# A nanobody interface with a DUF3717 domain-containing protein

The target, a DUF3717 domain-containing protein: MNQPDSSAPVPPDAVSIAEIEAAINVWRNRSPAPTGPDELLVLCAEARVLADVYGVMIVSCSTSVPRSSLTATQAAALLGART

The starting binder, a nanobody of 122 residues: AVQLQASGGGFVQPGGSLRLSCAASGFTFSDFSMGWFRQAPGKEREFVSYISHFIGGAYYEDSVKGRFTISRDNSKNTVYLQMNSLRAEDTATYYCAAIYYDLRTLRVTIYWGQGTQVTVSS

The two are predicted to dock like this:
Amino acid sequence: MNQPDSSAPVPPDAVSIAEIEAAINVWRNRSPAPTGPDELLVLCAEARVLADVYGVMIVSCSTSVPRSSLTATQAAALLGART
Amino acid sequence: AVQLQASGGGFVQPGGSLRLSCAASGFTFSDFSMGWFRQAPGKEREFVSYISHFIGGAYYEDSVKGRFTISRDNSKNTVYLQMNSLRAEDTATYYCAAIYYDLRTLRVTIYWGQGTQVTVSS
């Protein structure tokens, strides 16, 4: 299915920026939190691959991306956040 | 302070090529994603290209895909934009940007450099 025109809801084959943000938060919450202000925040691989998608969407002012545009690793990280 | 100096602009005929450079200082270069934006007279600044510091992805707006290539050299604190097959609509002031992305808060801060002029004309 091709992407719908503007003003339509996010189609089933697209991923919204809100979904990406929520998935990043899930993976961050599964990682050990820093125990002090000087401790290095360690992001898991899943959060890092999703951060690439999020950063591009922010700087390009995009609210969604085609699901097919995700790499296999990014798609797996997004799916894994739902469980 | 974040300092960004873009260079390499000029006049070029349609179909020609230019390579822009952006030298960075005043921050830990490898901690920042880098981008190129452009602004034509009377228009808003628009995204051109982005190179991530996370896993190193390079991204492009649709109209420049296949023609422009972004790259970075962390040893020289420099980001590049190779522009091929230039068209009249690529005429603009090109700005490099350093993008700080705080995954704890999901805040994005953009630091702008001075622009370099690219003019594509017959």

The site is mostly helical. Target Gly55, Val56, Ile58 and Val59 form a largely nonpolar surface, with Val49, Ala51, Tyr54 and the acidic Asp52 alongside. The binder's CDR2 loop lies around target Asp52, while its CDR3 loop reaches from the nonpolar surface to target Glu21, Arg28 and Leu43. Binder framework residues Phe37 and Phe47 rest against target Val59.

All structures and outcomes here are computed predictions, not experimental measurements. Numbering runs sequentially along each chain rather than following an antibody scheme. Each trial makes one mutation in the template, meaning the best design so far, and is judged against it.

## CDR3 at target Arg28 and CDR2 at target Asp52

Trial 1 mutates binder arginine 104 to lysine, and predicted binding is on par with the template. This CDR3 residue hydrogen bonds to target Arg28 through its backbone, which lysine does too. Lys104 adds a contact with target Leu41, and a few contacts shift elsewhere, but with no evident net benefit. The template keeps Arg104.

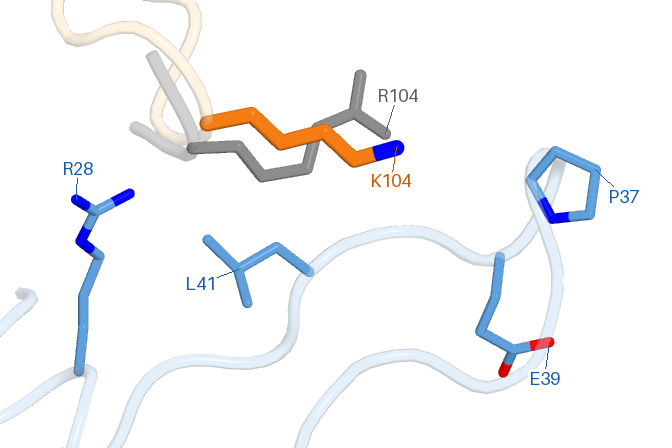
Binder arginine 104 (gray) to lysine (orange), with target Arg28, Pro37, Glu39 and Leu41 in blue. Dashes in these pictures mark polar contacts in a single prediction; the text follows the consensus of the predictions, so the two can differ.

Trial 2 mutates binder isoleucine 55 to tyrosine, and the model says the interface is about as strong as before. In CDR2, Ile55 lies against target Val49 and Asp52. Tyrosine keeps only Val49, while neighboring binder Phe54 picks up target Arg48. The loss and gain may offset each other, and the template is unchanged.

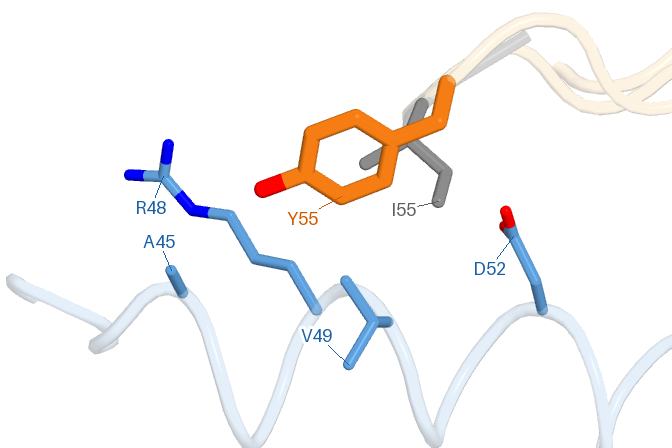
Binder isoleucine 55 to tyrosine, with target Ala45, Arg48, Val49 and Asp52.

Trial 3 mutates binder isoleucine 55 to threonine, and with it the target is expected to be held more tightly. Threonine retains the contacts with target Val49 and Asp52, adds Arg48, and hydrogen bonds to Asp52. Binder Phe54 and Leu103 also gain contacts with target Leu43 and Leu41, respectively. Threonine branches at the beta carbon as isoleucine does, but it is smaller and carries a hydroxyl, which probably makes it a better neighbor for a carboxylate. Thr55 enters the template.

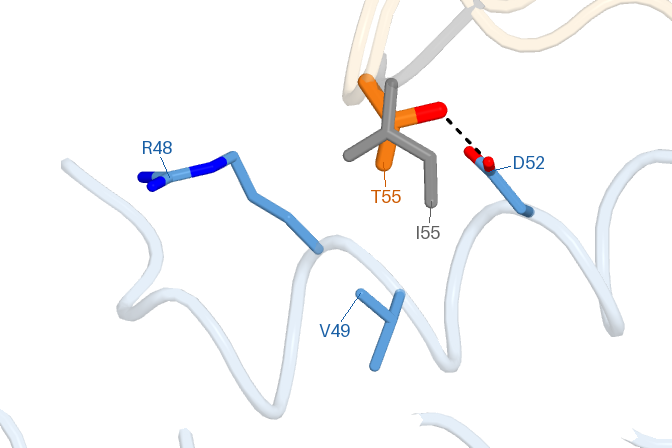
Binder isoleucine 55 to threonine, with target Arg48, Val49 and Asp52.

Trial 4 mutates binder arginine 104 to leucine, which appears neutral in the calculation. The backbone hydrogen bond to target Arg28 gives way to a glancing contact, while binder Leu106 gains contact with target Tyr54. Either that bond contributes little or the added packing compensates for it. Arg104 stays.

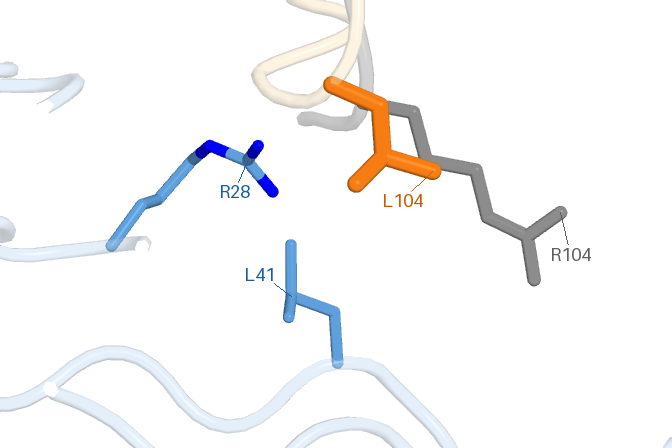
Binder arginine 104 to leucine, with target Arg28 and Leu41.

## Along CDR2 and the flank of CDR3

Trial 5 mutates binder tyrosine 59 to arginine, which is predicted to weaken binding. In the current template, this CDR2 tyrosine sits against target Asp52 and Val56 and hydrogen bonds to Asp52. Arginine keeps only Val56, and binder Phe54, Thr55 and Tyr101 lose contacts too. A salt bridge to target Asp52 might seem likely, but none appears: opposite charges still need suitable geometry to pair. Tyr59 is retained.

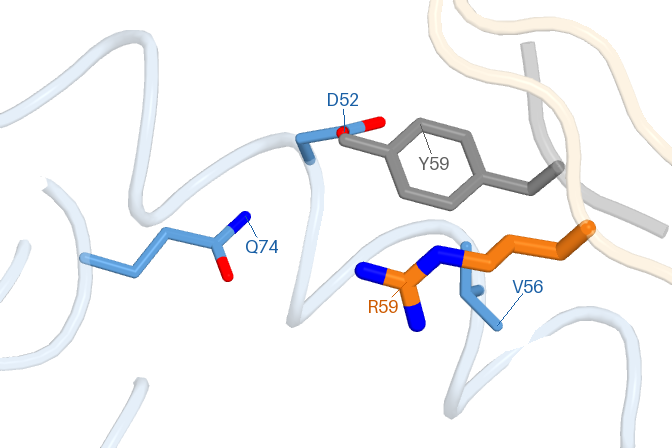
Binder tyrosine 59 to arginine, with target Asp52, Val56 and Gln74.

Trial 6 mutates binder arginine 107 to lysine, a change that is neutral for modelled binding. Neither residue makes a lasting contact with the target, and the positive charge is conserved. A residue can belong to CDR3 without belonging to the interface. The template keeps Arg107.

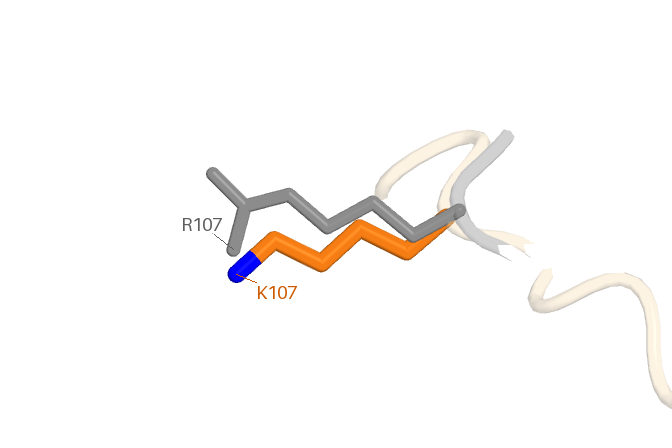
Binder arginine 107 to lysine, with no target residue near enough to be drawn.

Trial 7 mutates binder tyrosine 59 to asparagine, and the predicted grip is looser than the template's. The model cannot place this variant reliably, so there are no new contacts to interpret. Asparagine can form hydrogen bonds, but it may be too short to reach target Asp52 and cover Val56 as tyrosine does. The mutation is set aside.

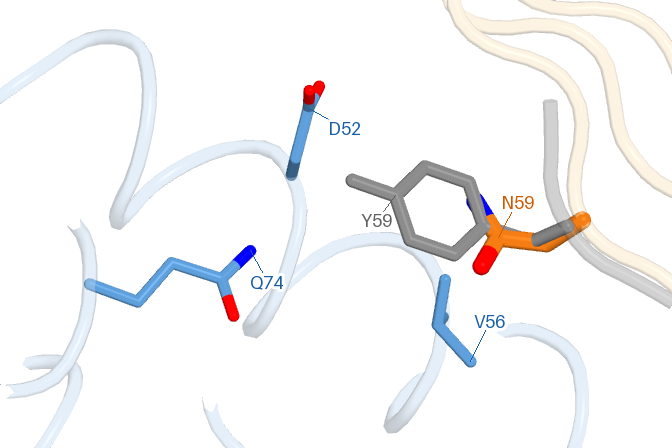
Binder tyrosine 59 to asparagine, with target Asp52, Val56 and Gln74.

Trial 8 mutates binder threonine 55 to histidine, and the model says this weakens the interface. Histidine touches target Val49 but gives up threonine's contacts with Arg48 and Asp52, including the hydrogen bond. Binder Tyr59 also loses its hold on target Asp52, and binder Phe54 leaves target Leu43. The larger ring seems to unsettle the surrounding loop, and Thr55 stays.

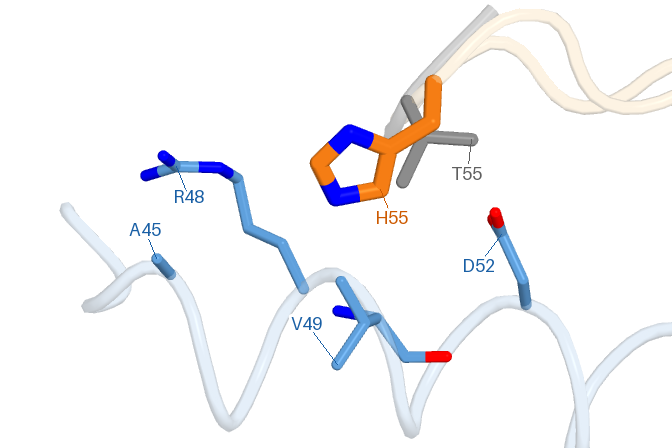
Binder threonine 55 to histidine, with target Ala45, Arg48, Val49 and Asp52.

Trial 9 mutates binder tyrosine 59 to leucine; should it be adopted, the target is expected to be held far more weakly. Leucine has neither the aromatic ring nor a hydroxyl to offer target Asp52. That is a plausible cost, but the variant's bound position is uncertain, so contacts cannot explain why the drop is so large. Tyr59 remains.

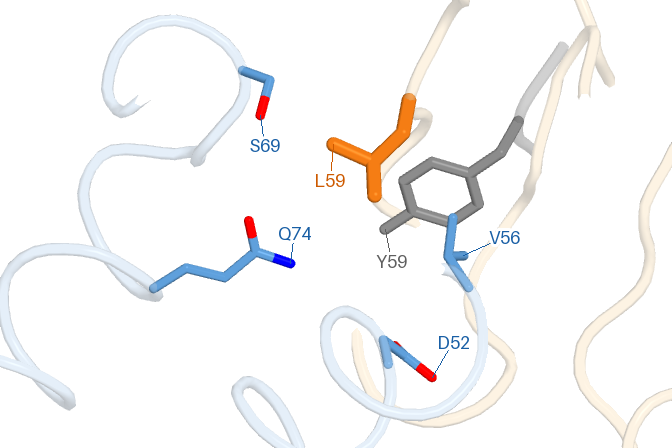
Binder tyrosine 59 to leucine, with target Asp52, Val56, Ser69 and Gln74.

## The target helix from Asp52 to Ile58

Trial 10 mutates binder valine 108 to phenylalanine, which appears to boost binding in the calculation. Val108, in CDR3, contacts target Tyr54 and Ile58, whereas phenylalanine contacts only Ile58. Elsewhere, binder Tyr59 gains a hydrogen bond to target Gln74, and binder Leu103 loses target Leu41. The broad ring may cover target Ile58 better, or the new bond may matter; the contacts alone do not settle it. Phe108 joins Thr55 in the template.

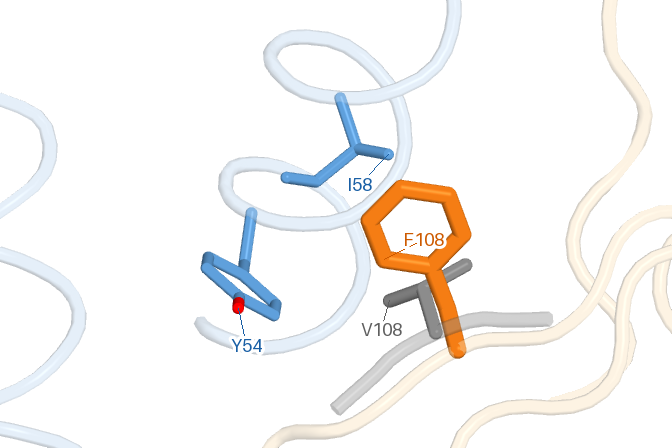
Binder valine 108 to phenylalanine, with target Tyr54 and Ile58.

Trial 11 mutates binder glycine 57 to histidine, with no appreciable effect on predicted binding. Both residues only graze target Asp52, so the added ring in CDR2 seems to find little to engage. In CDR3, binder Tyr101 gains target Ala51 and binder Leu103 regains target Leu41, while binder Leu106 loses target Glu21. The template keeps Gly57.

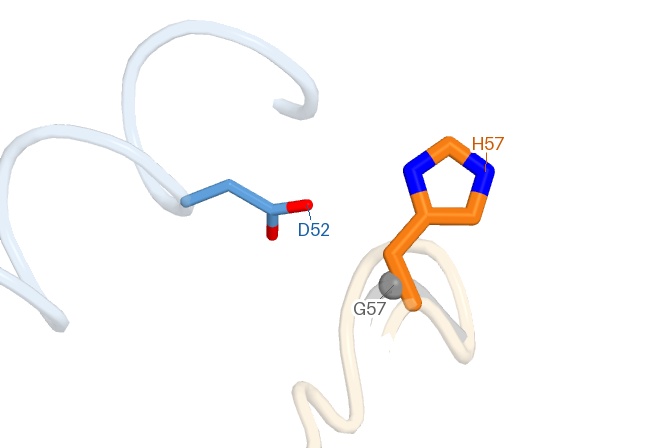
Binder glycine 57 to histidine, with target Asp52.

Trial 12 mutates binder tyrosine 59 to alanine, a change that hurts modelled binding. Alanine still touches target Val56, but the packing against Asp52 and the hydrogen bonds to Asp52 and Gln74 are gone. As with arginine, contact with target Val56 seems insufficient by itself. Tyrosine probably suits this position because its rigid ring both packs and holds a hydroxyl near polar partners. It stays in the template.

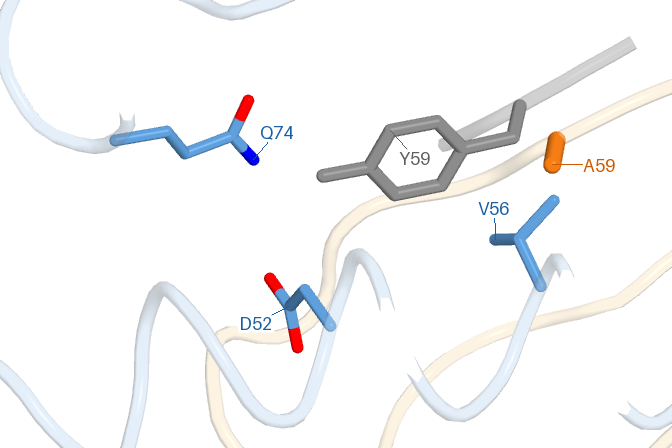
Binder tyrosine 59 to alanine, with target Asp52, Val56 and Gln74.

Trial 13 mutates binder tyrosine 101 to isoleucine, and predicted binding is far tighter than the template's. In CDR3, Tyr101 lies against target Gly55 and Ile58 and hydrogen bonds to the backbone of Gly55. Isoleucine gives up that bond and settles against target Tyr54 and Ile58. Binder Leu106 gains target Ile24 and Tyr54, although binder Phe54 loses target Leu43. A compact nonpolar side chain probably lets CDR3 fit this hydrophobic patch more closely, which can be worth more than a hydrogen bond. Ile101 is carried forward with Thr55 and Phe108.

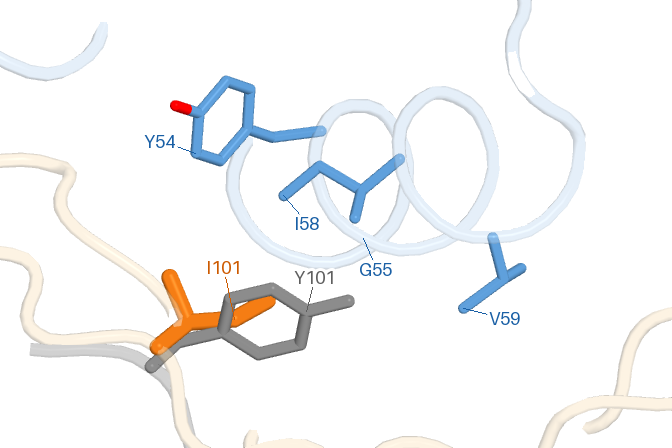
Binder tyrosine 101 to isoleucine, with target Tyr54, Gly55, Ile58 and Val59.

## Around target Arg48, Asp52 and Arg28

Trial 14 mutates binder threonine 55 to phenylalanine, and the model says the interface becomes weaker. Phenylalanine keeps target Arg48 and Val49, but no longer packs against Asp52 and bonds to it only through the binder backbone. Binder Ser52 gains packing against target Asp52. These replacements apparently fall short of what the threonine hydroxyl provides, and Thr55 is retained.

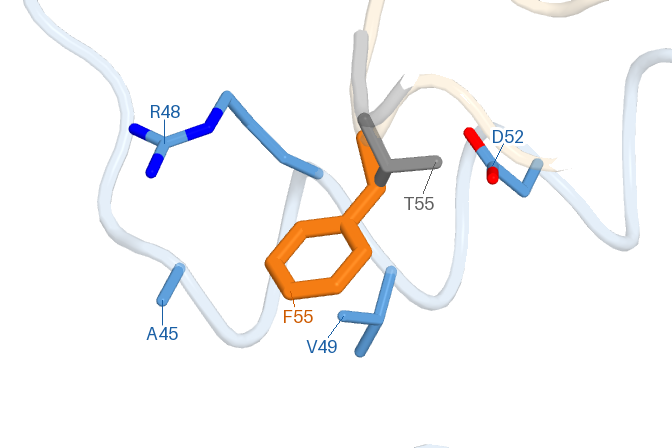
Binder threonine 55 to phenylalanine, with target Ala45, Arg48, Val49 and Asp52.

Trial 15 mutates binder arginine 104 to serine, and with it the target is expected to be held about equally tightly. Serine only brushes target Arg28, and the backbone hydrogen bond is lost with no gain elsewhere. Since lysine, leucine and serine are all tolerated, neither this bond nor the positive charge seems important. Arg104 stays.

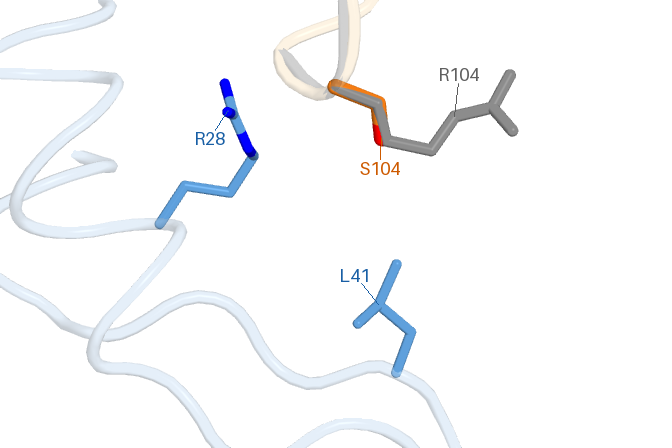
Binder arginine 104 to serine, with target Arg28 and Leu41.

Trial 16 mutates binder threonine 55 to leucine, which appears to compromise binding severely in the calculation. Leucine contacts target Arg48 and Val49 but, like phenylalanine, offers Asp52 only a backbone hydrogen bond. Binder Tyr59 also loses its bond to that aspartate, while binder Ser52 gains packing and binder Gly57 a backbone bond there. Losing the tyrosine's bond on top of the threonine's may explain why leucine fares worse than phenylalanine. The template is unchanged.

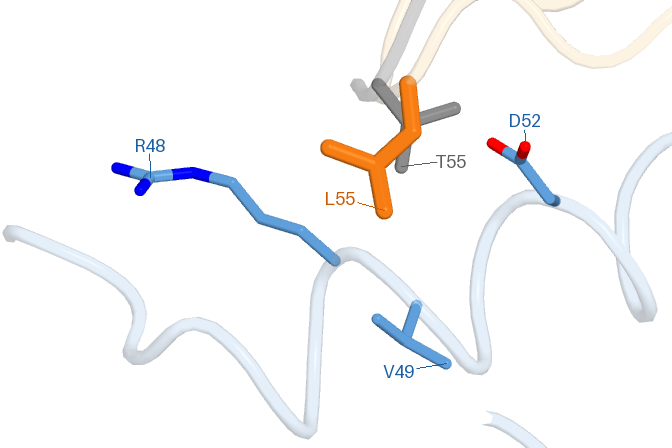
Binder threonine 55 to leucine, with target Arg48, Val49 and Asp52.

Trial 17 mutates binder threonine 55 to lysine, which is predicted to weaken binding greatly. Lysine maintains none of threonine's contacts with target Arg48, Val49 and Asp52. Binder Phe54 also loses target Ala51, and binder Ile101 loses target Ile58, so the disturbance extends to CDR3. The long, positive side chain may fit poorly beside target Arg48, despite the nearby aspartate. Thr55 stays.

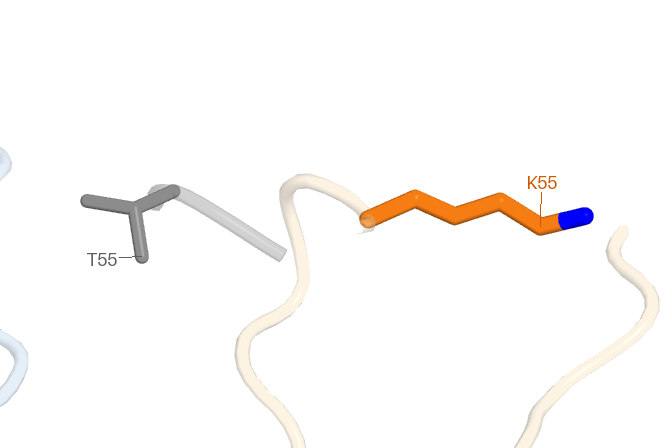
Binder threonine 55 to lysine, with the old binder laid onto the new pose and no target residue near enough to be drawn.

## The whole interface

The best design overall is the one from trial 13, combining isoleucine 55 to threonine, valine 108 to phenylalanine and tyrosine 101 to isoleucine. It is predicted to bind far better than the starting nanobody, and its interface is modelled with confidence.

Its sequence: AVQLQASGGGFVQPGGSLRLSCAASGFTFSDFSMGWFRQAPGKEREFVSYISHFTGGAYYEDSVKGRFTISRDNSKNTVYLQMNSLRAEDTATYYCAAIYIDLRTLRFTIYWGQGTQVTVSS

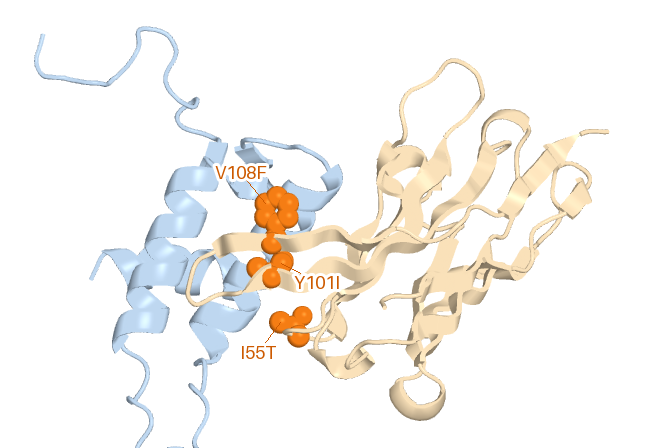
The final complex, with the target pale blue, the binder pale orange and the side chains that differ from the start as orange spheres.

Around target Asp52, the predictions favor well-placed hydroxyl groups. Binder Ser52, Thr55 and Tyr59 all hydrogen bond to it, and Tyr59 also reaches target Gln74 while covering Val56. Binder position 55 does best with small, polar threonine, and position 59 with tyrosine.

Around target Tyr54 and Ile58, the predictions favor nonpolar side chains of suitable shape: compact isoleucine at binder position 101 and the larger phenylalanine at 108, with Leu106 alongside. Binder Phe37, Phe47, Tyr50 and Ile99 surround target Val59, and binder Phe54 and Leu103 meet target Ala51. Like Leu106, these are never varied, so their importance is inferred from contacts alone.

Binder positions 57, 104 and 107 tolerate the substitutions tried, with no predicted gain. The predictions argue against larger side chains at 55, against replacing the tyrosine at 59, and against placing a positive charge at either position simply because target Asp52 is close.